# A minibinder for a Stenotrophomonas acetyltransferase

An arginine projects from a helix beside an exposed strand edge, offering both a charged tip for hydrogen bonds and a hydrocarbon stem for packing. It belongs to the target, a GCN5 family acetyltransferase from Stenotrophomonas.

Target sequence: MANQEGIALAPAEPEDVEQLCTSLQRFNRPFVGEAQESEVRIVARDAQGALLGGILADVALGWLEIHVLWVEPGLRSTGLGSALLEACERRARELGAHSARLDTFDWQAEPFYACHGYAVFARLGDYPPGHERVFMSKRLV

Starting binder, 76 residues: MLIRITIEIRNGRNDSVVTSVYDIERADGSYDVSATASRDGRVVRRFSARVDDLLSALRARPRSFDDAGFVSRLLR

The predicted pose of the binder on its target:
Amino acid sequence: MANQEGIALAPAEPEDVEQLCTSLQRFNRPFVGEAQESEVRIVARDAQGALLGGILADVALGWLEIHVLWVEPGLRSTGLGSALLEACERRARELGAHSARLDTFDWQAEPFYACHGYAVFARLGDYPPGHERVFMSKRLV
Amino acid sequence: MLIRITIEIRNGRNDSVVTSVYDIERADGSYDVSATASRDGRVVRRFSARVDDLLSALRARPRSFDDAGFVSRLLR
């Protein structure tokens, strides 16, 4: 594995992972400064505490990134997904986001996001094979 | 029907947490909202209100939309 000048390739240790992340953060610091990063987690539950849906996102560098939006398939309540998305966007604006982005698969919720003002800016084909991964963004301000 | 919406905002630099809990109940053709905001486990604000349609107001768009069966984005 090592060549004649001592370069060895091996699986990363947990400490290596932390050091790599820290090195990149240090390199980036002059560009991003003391930029605030925030996590936004919103859940809706019924009176018995059962999870009805939720949205998981973060705000950094002026952008909201939505990672998960989910609503129970059997739920009859209309508009819960819209309520979760709108609450998330409102809090993101308060946290300094000027724009939002997400990615979703072609079998998921592209039309839903489009109805909320998101526009597609990229598609990756065959991700997975036979499908697309769709990247969308929206101006929040 | 009672729906509880919990909003948790965590500052990634110092791990401080602000939590807002909205309890929504039906009342006489409208909704009663009770909200409590907490910072790091301590209540800092409470308010209550009656709204005609909080969830509808938050989702008011020009088009109606069948949103049953939302699916999450797959996490890696």
């Amino acid at each position: 594995m090592a060549n004649q000048e001592g370069i060895a390739l091996a699986p990363a240790e947990p400490e290596d992972v932390e050091q790599l992340c820290t090195s990149l953060q240090r390199f980036n610091r002059p560009f991003v400064g003391e930029a605030q990063e925030s996590e936004v987690r919103i859940v809706a539950r019924d009176a018995q505490g059962a999870l009805l849906g939720g949205i998981l996102a973060d705000v950094a560098l002026g952008w909201l990134e939505i990672h998960v939006l989910w609503v129970e398939p059997g739920l009859r309540s209309t508009g819960l997904g819209s309520a979760l998305l709108e609450a998330c966007e409102r809090r993101a604006r308060e946290l300094g986001a000027h724009s939002a982005r997400l990615d979703t698969f072609d079998w998921q919720a592209e039309p839903f996001y489009a109805c909320h003002g998101y526009a597609v800016f990229a598609r990756l084909g065959d991700y997975p094979p036979g499908h697309e991964r769709v990247f969308m963004s929206k101006r929040l301000v | 029907m009672l729906i509880r919406i919990t909003i948790e905002i965590r500052n990634g630099r110092n791990d401080s947490v602000v939590t807002s809990v909205y309890d929504i109940e039906r009342a006489d053709g409208s909704y009663d909202v009770s909200a409590t905001a907490s910072r790091d486990g301590r209540v800092v604000r409470r308010f209550s209100a009656r709204v005609d349609d909080l969830l509808s107001a938050l989702r008011a768009r020009p088009r109606s939309f069948d949103d049953a069966g939302f699916v999450s984005r797959l996490l890696r």

Every structure and binding effect described here is computed, not measured.

That arginine is the target's Arg91. The starting binder rests Ile7 and Ile9 against it and hydrogen-bonds to it through Ser20 and Tyr22. Alongside, the binder's first strand and the following loop pair with the backbone of target Glu37, Glu39, Arg41, Val43 and Arg45, while its first helix meets target Ala83. Every edit below is made in the binder, starting from the best design so far.

Trial 1. Ile9 to Phe comes with Arg73 to His. Ile9 lies against target Arg91 and Leu95, while Arg73, in the second helix, has no lasting target contact. The variant is predicted to bind the target far worse than the starting design. No reliable bound arrangement emerges, and the edits are dropped. An aromatic ring may be too bulky at position 9, although the two edits are not separated.

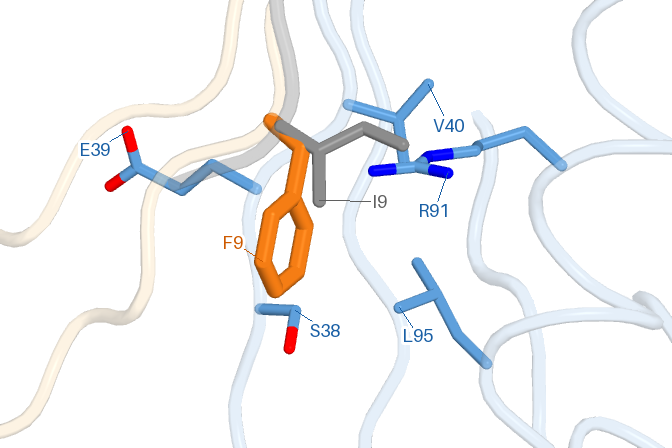
Ile9 to Phe, with the old side chain gray, the new one orange, and target residues including Val40, Arg91 and Leu95 blue. Each close-up shows one of several predicted models, with close polar atoms joined by dashes; the discussion ignores those that don't recur across predictions.

Trial 2. The edits are Ile5 to Tyr, Arg13 to Ser, Val71 to Asn and Arg73 to Tyr. Ile5, on the first strand, touches target Ala44, and loop residue Arg13 forms a salt bridge with target Glu34; the other two lack steady contacts. Once these edits are introduced, the predicted interaction weakens, so none is kept. The binder shifts, Tyr5 reaches target Ile42 as well as Ala44, and Ser13 only grazes the target. Crowding by the ring or loss of the salt bridge could be responsible.

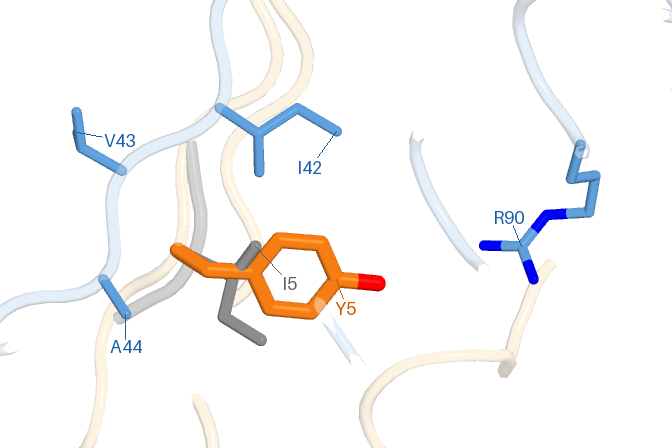
Ile5 to Tyr beside target Ile42, Val43, Ala44 and Arg90.

Trial 3. Leu58 to Ile accompanies Asp67 to Val. Leu58, in the first helix, rests on target Ala83; Asp67 sits in a loop without a target partner. This variant, assessed against the target, shows essentially no change in predicted affinity and is not adopted. The binder shifts, but Ile58 still meets Ala83, suggesting that a similar aliphatic side chain can do the same job.

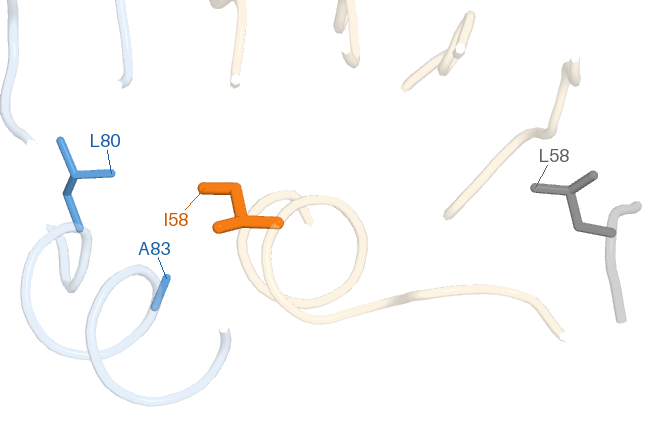
Leu58 to Ile near target Leu80 and Ala83, with the old binder laid onto the new pose.

Trial 4. Arg4 to Asn is paired with Arg13 to Lys. Arg4 makes a backbone hydrogen bond with target Arg45, and Arg13 pairs with target Glu34. The predicted binding outcome, compared with the best design so far, is a large loss. The binder cannot be placed with confidence, and both edits are discarded. Asparagine's low preference for strands may matter, but the contacts do not establish a cause.

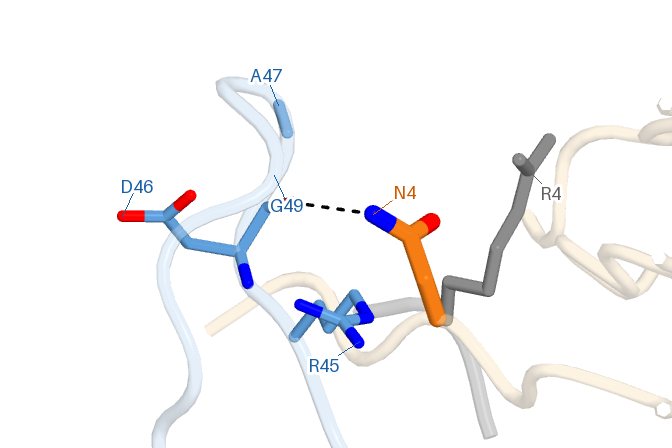
Arg4 to Asn near target Arg45, Asp46 and Ala47.

Trial 5. Ile9 to Asn and Leu58 to Glu alter two packing residues, the first lying on target Arg91 and Leu95, the second on target Ala83. The variant is predicted to engage the target far less strongly than the best design so far. It has no dependable modelled complex and is set aside. Burying polar groups in either spot probably carries a cost for stripping away their water.

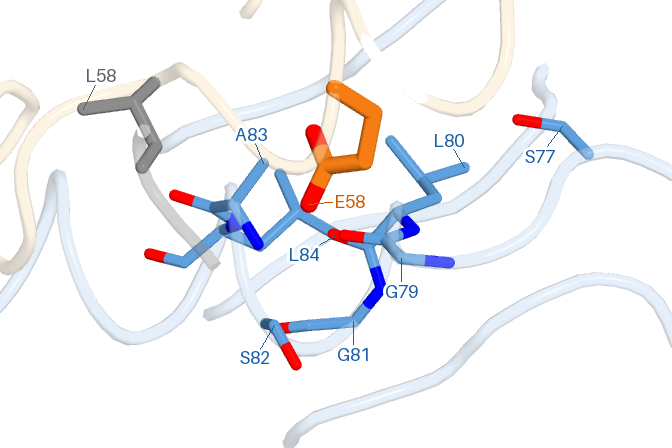
Leu58 to Glu near target Leu80, Ala83 and Leu84, with the variant laid onto the earlier design's pose.

Trial 6. Gly12 to Arg and Arg59 to Asp both fall in loops. Gly12 bonds to the backbone of target Glu37, and Arg59 brushes the target helix around Ala83 and Glu86. The variant is predicted to bind the target better and becomes the best design so far. Arg12 keeps the backbone bond, lies along target Glu37 and Glu39, and forms a salt bridge with Glu39. Asp59 pairs with target Arg90, and in the shifted complex Leu58 also reaches target Ala87. Both new charges complement their surroundings, which likely explains the gain, though neither can be credited alone.

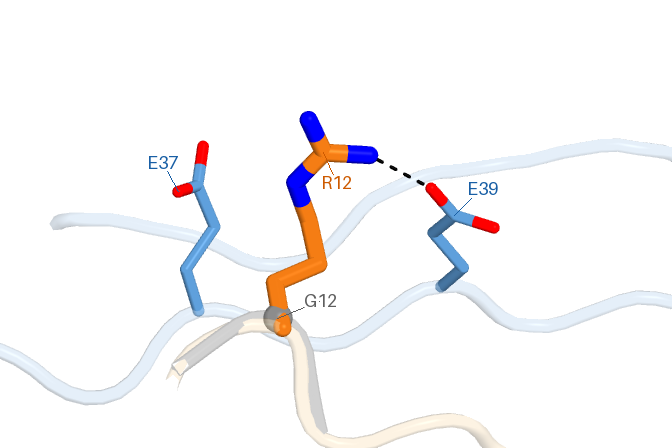
Gly12 to Arg beside target Glu37 and Glu39.

Trial 7. Tyr22 to His is combined with Arg61 to Ala. Tyr22, on the second strand, hydrogen-bonds to target Arg91; loop residue Arg61 lies against that like-charged arginine while pairing with target Glu94. Once the edits are introduced, the predicted interaction persists about unaltered, and they are not retained. His22 only skims Arg91 and Ala61 loses contact, but the backbone of binder Leu58 now bonds to Arg91. That bond and reduced repulsion may offset the losses.

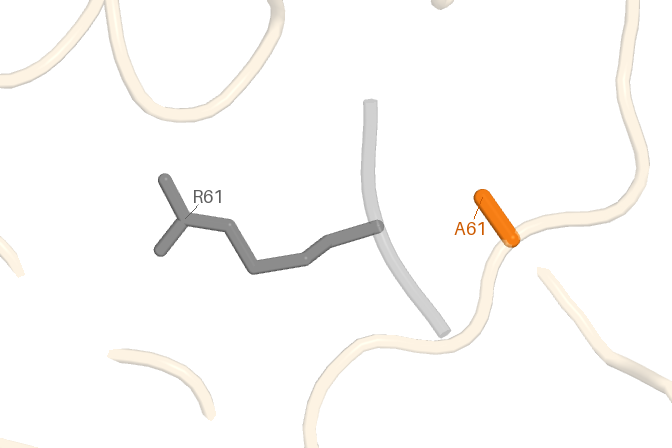
Arg61 to Ala, with no target residue close enough to be drawn.

Trial 8. The edits are Arg4 to Lys, Ile9 to Ala, Leu55 to Ser and Arg61 to Asp. On the target, Arg4 bonds to Arg45, Ile9 touches Arg91 and Leu95, helix residue Leu55 touches Glu86, and Arg61 meets Arg91 and Glu94. Assessed against the target, this variant shows little change in computed affinity and is not kept. Lys4 preserves the backbone bond, and Ser55 touches target Ala83 and hydrogen-bonds to Glu86. Ala9 makes only faint contact, and Asp61 none that lasts. A smaller nonpolar residue thus seems tolerable at position 9, at least in this company.

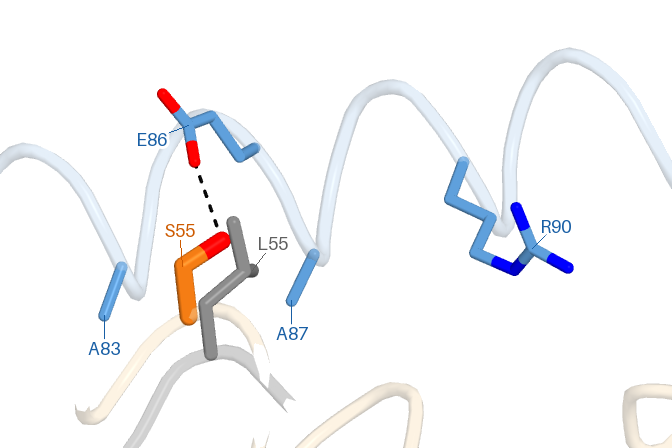
Leu55 to Ser near target Ala83, Glu86, Ala87 and Arg90.

Trial 9. Ile9 to His and Arg10 to Asn change neighbours on the first strand. Ile9 sits on target Arg91 and Leu95; Arg10 holds target Glu39 by backbone bonding, packing and a salt bridge, close to the like charge of target Arg41. The predicted outcome, relative to the best design so far, is a large loss of binding. No convincing placement is found, and the pair is dropped. Histidine may fit poorly, as phenylalanine seems to, or Asn10 may loosen the strand pairing.

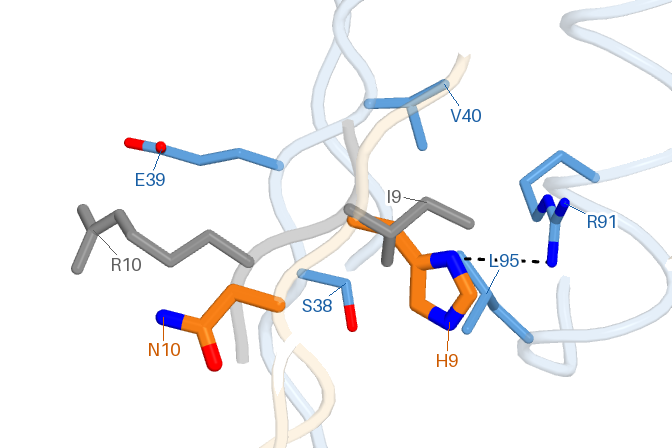
Ile9 to His and Arg10 to Asn near target Glu39, Val40, Arg91 and Leu95.

Trial 10. Leu58 to Val comes with Ala68 to Ser. Leu58 covers target Ala83 and Ala87, while loop residue Ala68 has no stable contact. The variant is expected to engage the target about as strongly as the best design so far, which stays in place. The binder shifts, with Val58 touching only Ala83 and Ser68 still free. Reaching Ala87 from this position appears dispensable.

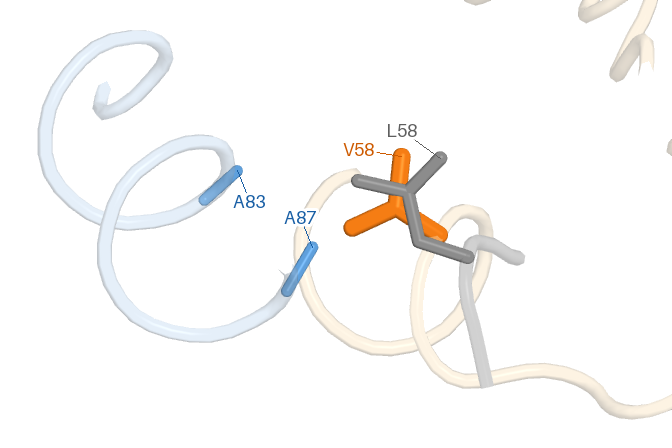
Leu58 to Val beside target Ala83 and Ala87.

Trial 11. Ile3 to Trp and Arg4 to Trp sit early in the first strand, where Ile3 contacts target Ala44 and Leu52, and Arg4 pairs with the backbone of target Arg45. The variant is predicted to bind the target worse and is discarded. Trp3 touches target Leu52 and Leu80, and Trp4 keeps the backbone bond while leaning on Arg45. These contacts do not explain the loss, though such large rings may be awkward to accommodate.

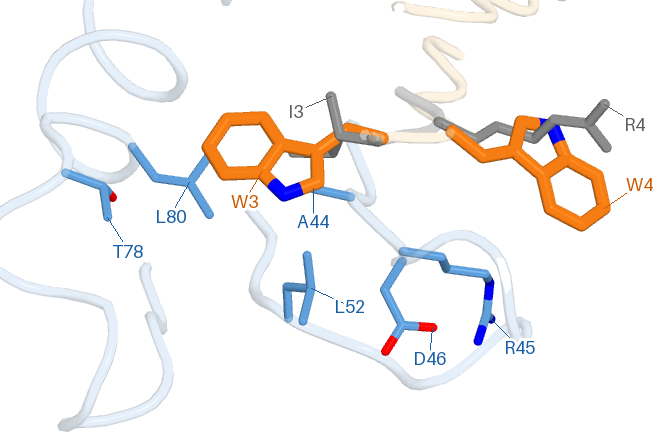
Ile3 to Trp and Arg4 to Trp near target Ala44, Arg45, Leu52 and Leu80.

Trial 12. Glu8 to Met accompanies Leu55 to Gln. Glu8 makes both a backbone bond and a salt bridge with target Arg41, and Leu55 rests on target Glu86. With these edits introduced, the modelled interaction holds at about the same strength, and neither is carried forward. Met8 retains the backbone bond and lies against Arg41, while Gln55 only brushes the target helix. Packing may substitute for the charge pair here.

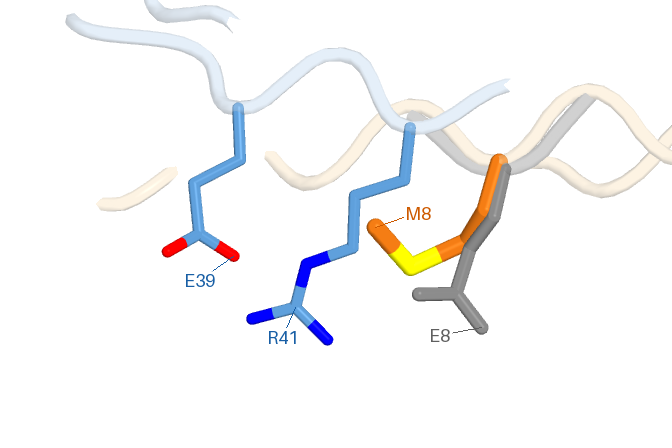
Glu8 to Met beside target Glu39 and Arg41.

Trial 13. Arg61 to Gln and Phe65 to Tyr are loop edits. Arg61 touches target Arg91 and pairs with target Glu94; Phe65 has no regular partner. The variant shows no appreciable change in predicted affinity for the target and is not adopted. Gln61 hydrogen-bonds to Arg91, and Tyr65 stays unengaged. Giving up an attraction and a repulsion together plausibly leaves the balance even.

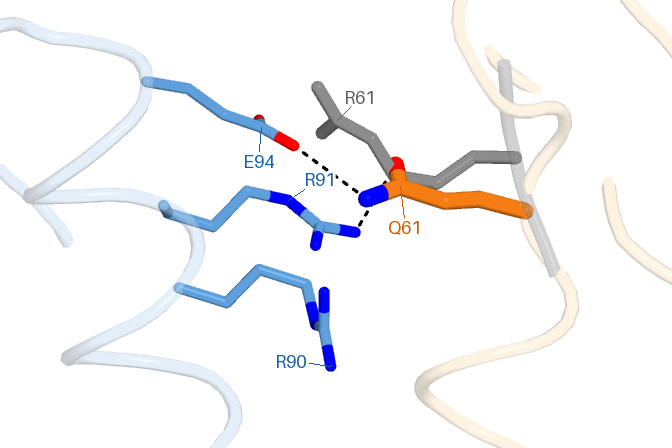
Arg61 to Gln near target Arg90, Arg91 and Glu94.

Trial 14. The edits are Ile5 to Lys, Thr6 to Ile, Phe65 to Trp and Ala68 to Leu. Ile5 touches target Ala44, Thr6 bonds to the backbone of target Val43, and the loop pair lacks steady contacts. Against the best design so far, the predicted binding outcome is a loss, and the set is dropped. Ile6 keeps its bond and adds packing with Val43, but Lys5 lies on target Ile42, close to target Arg90. Repulsion from that arginine is a plausible cause, although the contacts of the binder's first helix also rearrange.

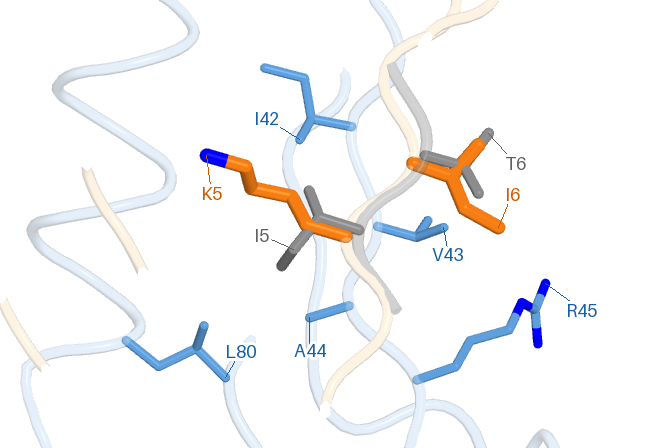
Thr6 to Ile and Ile5 to Lys near target Ile42, Val43 and Ala44.

Trial 15. Ile7 to Met joins Leu55 to Ala, Leu58 to Val and Ser72 to Ala. On the target, Ile7 touches Ile42 and Arg91, Leu55 touches Glu86, and Leu58 covers Ala83 and Ala87; Ser72, in the second helix, has no steady partner. The variant is predicted to engage the target more strongly than the best design so far, and replaces it. Met7 keeps the same partners, Ala55 and Val58 both meet Ala83, and Ala72 grazes target Glu94 and Leu95. Binder Asp59 gains a salt bridge with Arg91. Smaller helix residues and a flexible methionine may let the surfaces settle together, but no edit is isolated.

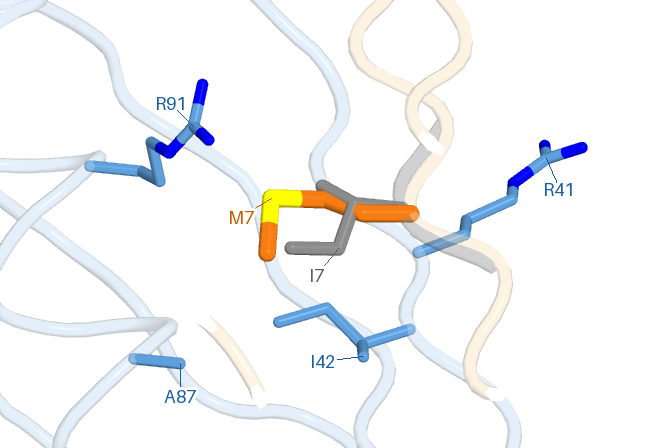
Ile7 to Met among target Arg41, Ile42, Ala87 and Arg91.

Trial 16. The edits are Arg4 to Lys, Arg10 to Tyr, Val58 to Ile and Ala68 to Val. On the target, Arg4 bonds to Arg45, Arg10 bonds to and lies against Glu39, Val58 touches Ala83, and Ala68 skims Glu94. The variant is predicted to bind the target far worse and is not kept. Both backbone bonds survive, Tyr10 still lies on Glu39, and Ile58 adds target Ala87, so the contacts explain little. Since Lys4 and Ile58 appear in earlier neutral variants, losing positive charge near Glu39 is a reasonable suspect.

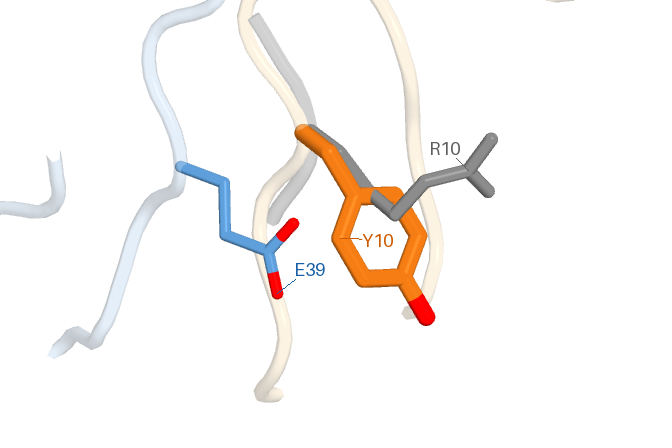
Arg10 to Tyr beside target Glu39.

The best design overall comes from trial 15. It carries Gly12 to Arg and Arg59 to Asp from trial 6, plus Ile7 to Met, Leu55 to Ala, Leu58 to Val and Ser72 to Ala. It is predicted to bind far better than the start, with a confidently modelled interface.

Final sequence: MLIRITMEIRNRRNDSVVTSVYDIERADGSYDVSATASRDGRVVRRFSARVDDLASAVDARPRSFDDAGFVARLLR

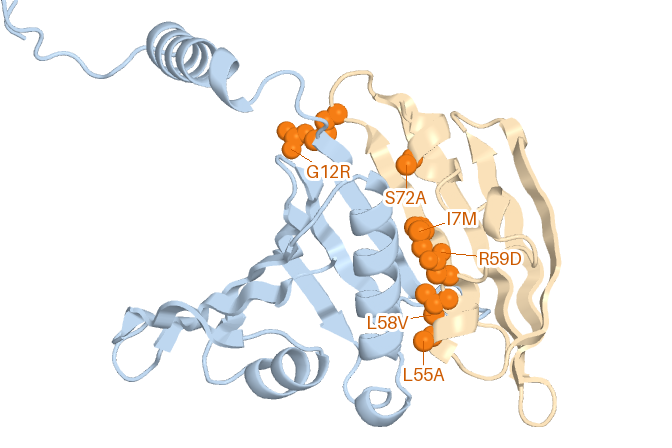
The whole final complex, with the target pale blue, the binder pale orange, and side chains that differ from the start as orange spheres.

The predictions favor a binder that extends the target's sheet through the backbone of positions 4, 6, 8, 10 and 12. Between these, they favor moderately sized nonpolar side chains: Ile3 on target Leu52, Ile5 on Ala44, Met7 on Ile42 and Arg91, and Ile9 on Val40, Arg91 and Leu95. Compact residues at binder positions 55 and 58 suit the helix surface at target Ala83. The favored charges are complementary, with binder arginines at 10, 12 and 13 near target Glu37 and Glu39, and Asp59 facing target Arg90 and Arg91. Binder positions 8 and 61 appear more forgiving.

The predictions disfavor variants with aromatic rings at positions 3, 4, 5, 9 or 10, asparagine in the pairing strand, lysine at 5, glutamate at 58, or a replacement for Arg10 or Arg13. Because these edits all come in combinations, each is a likely liability whose separate effect remains uncertain.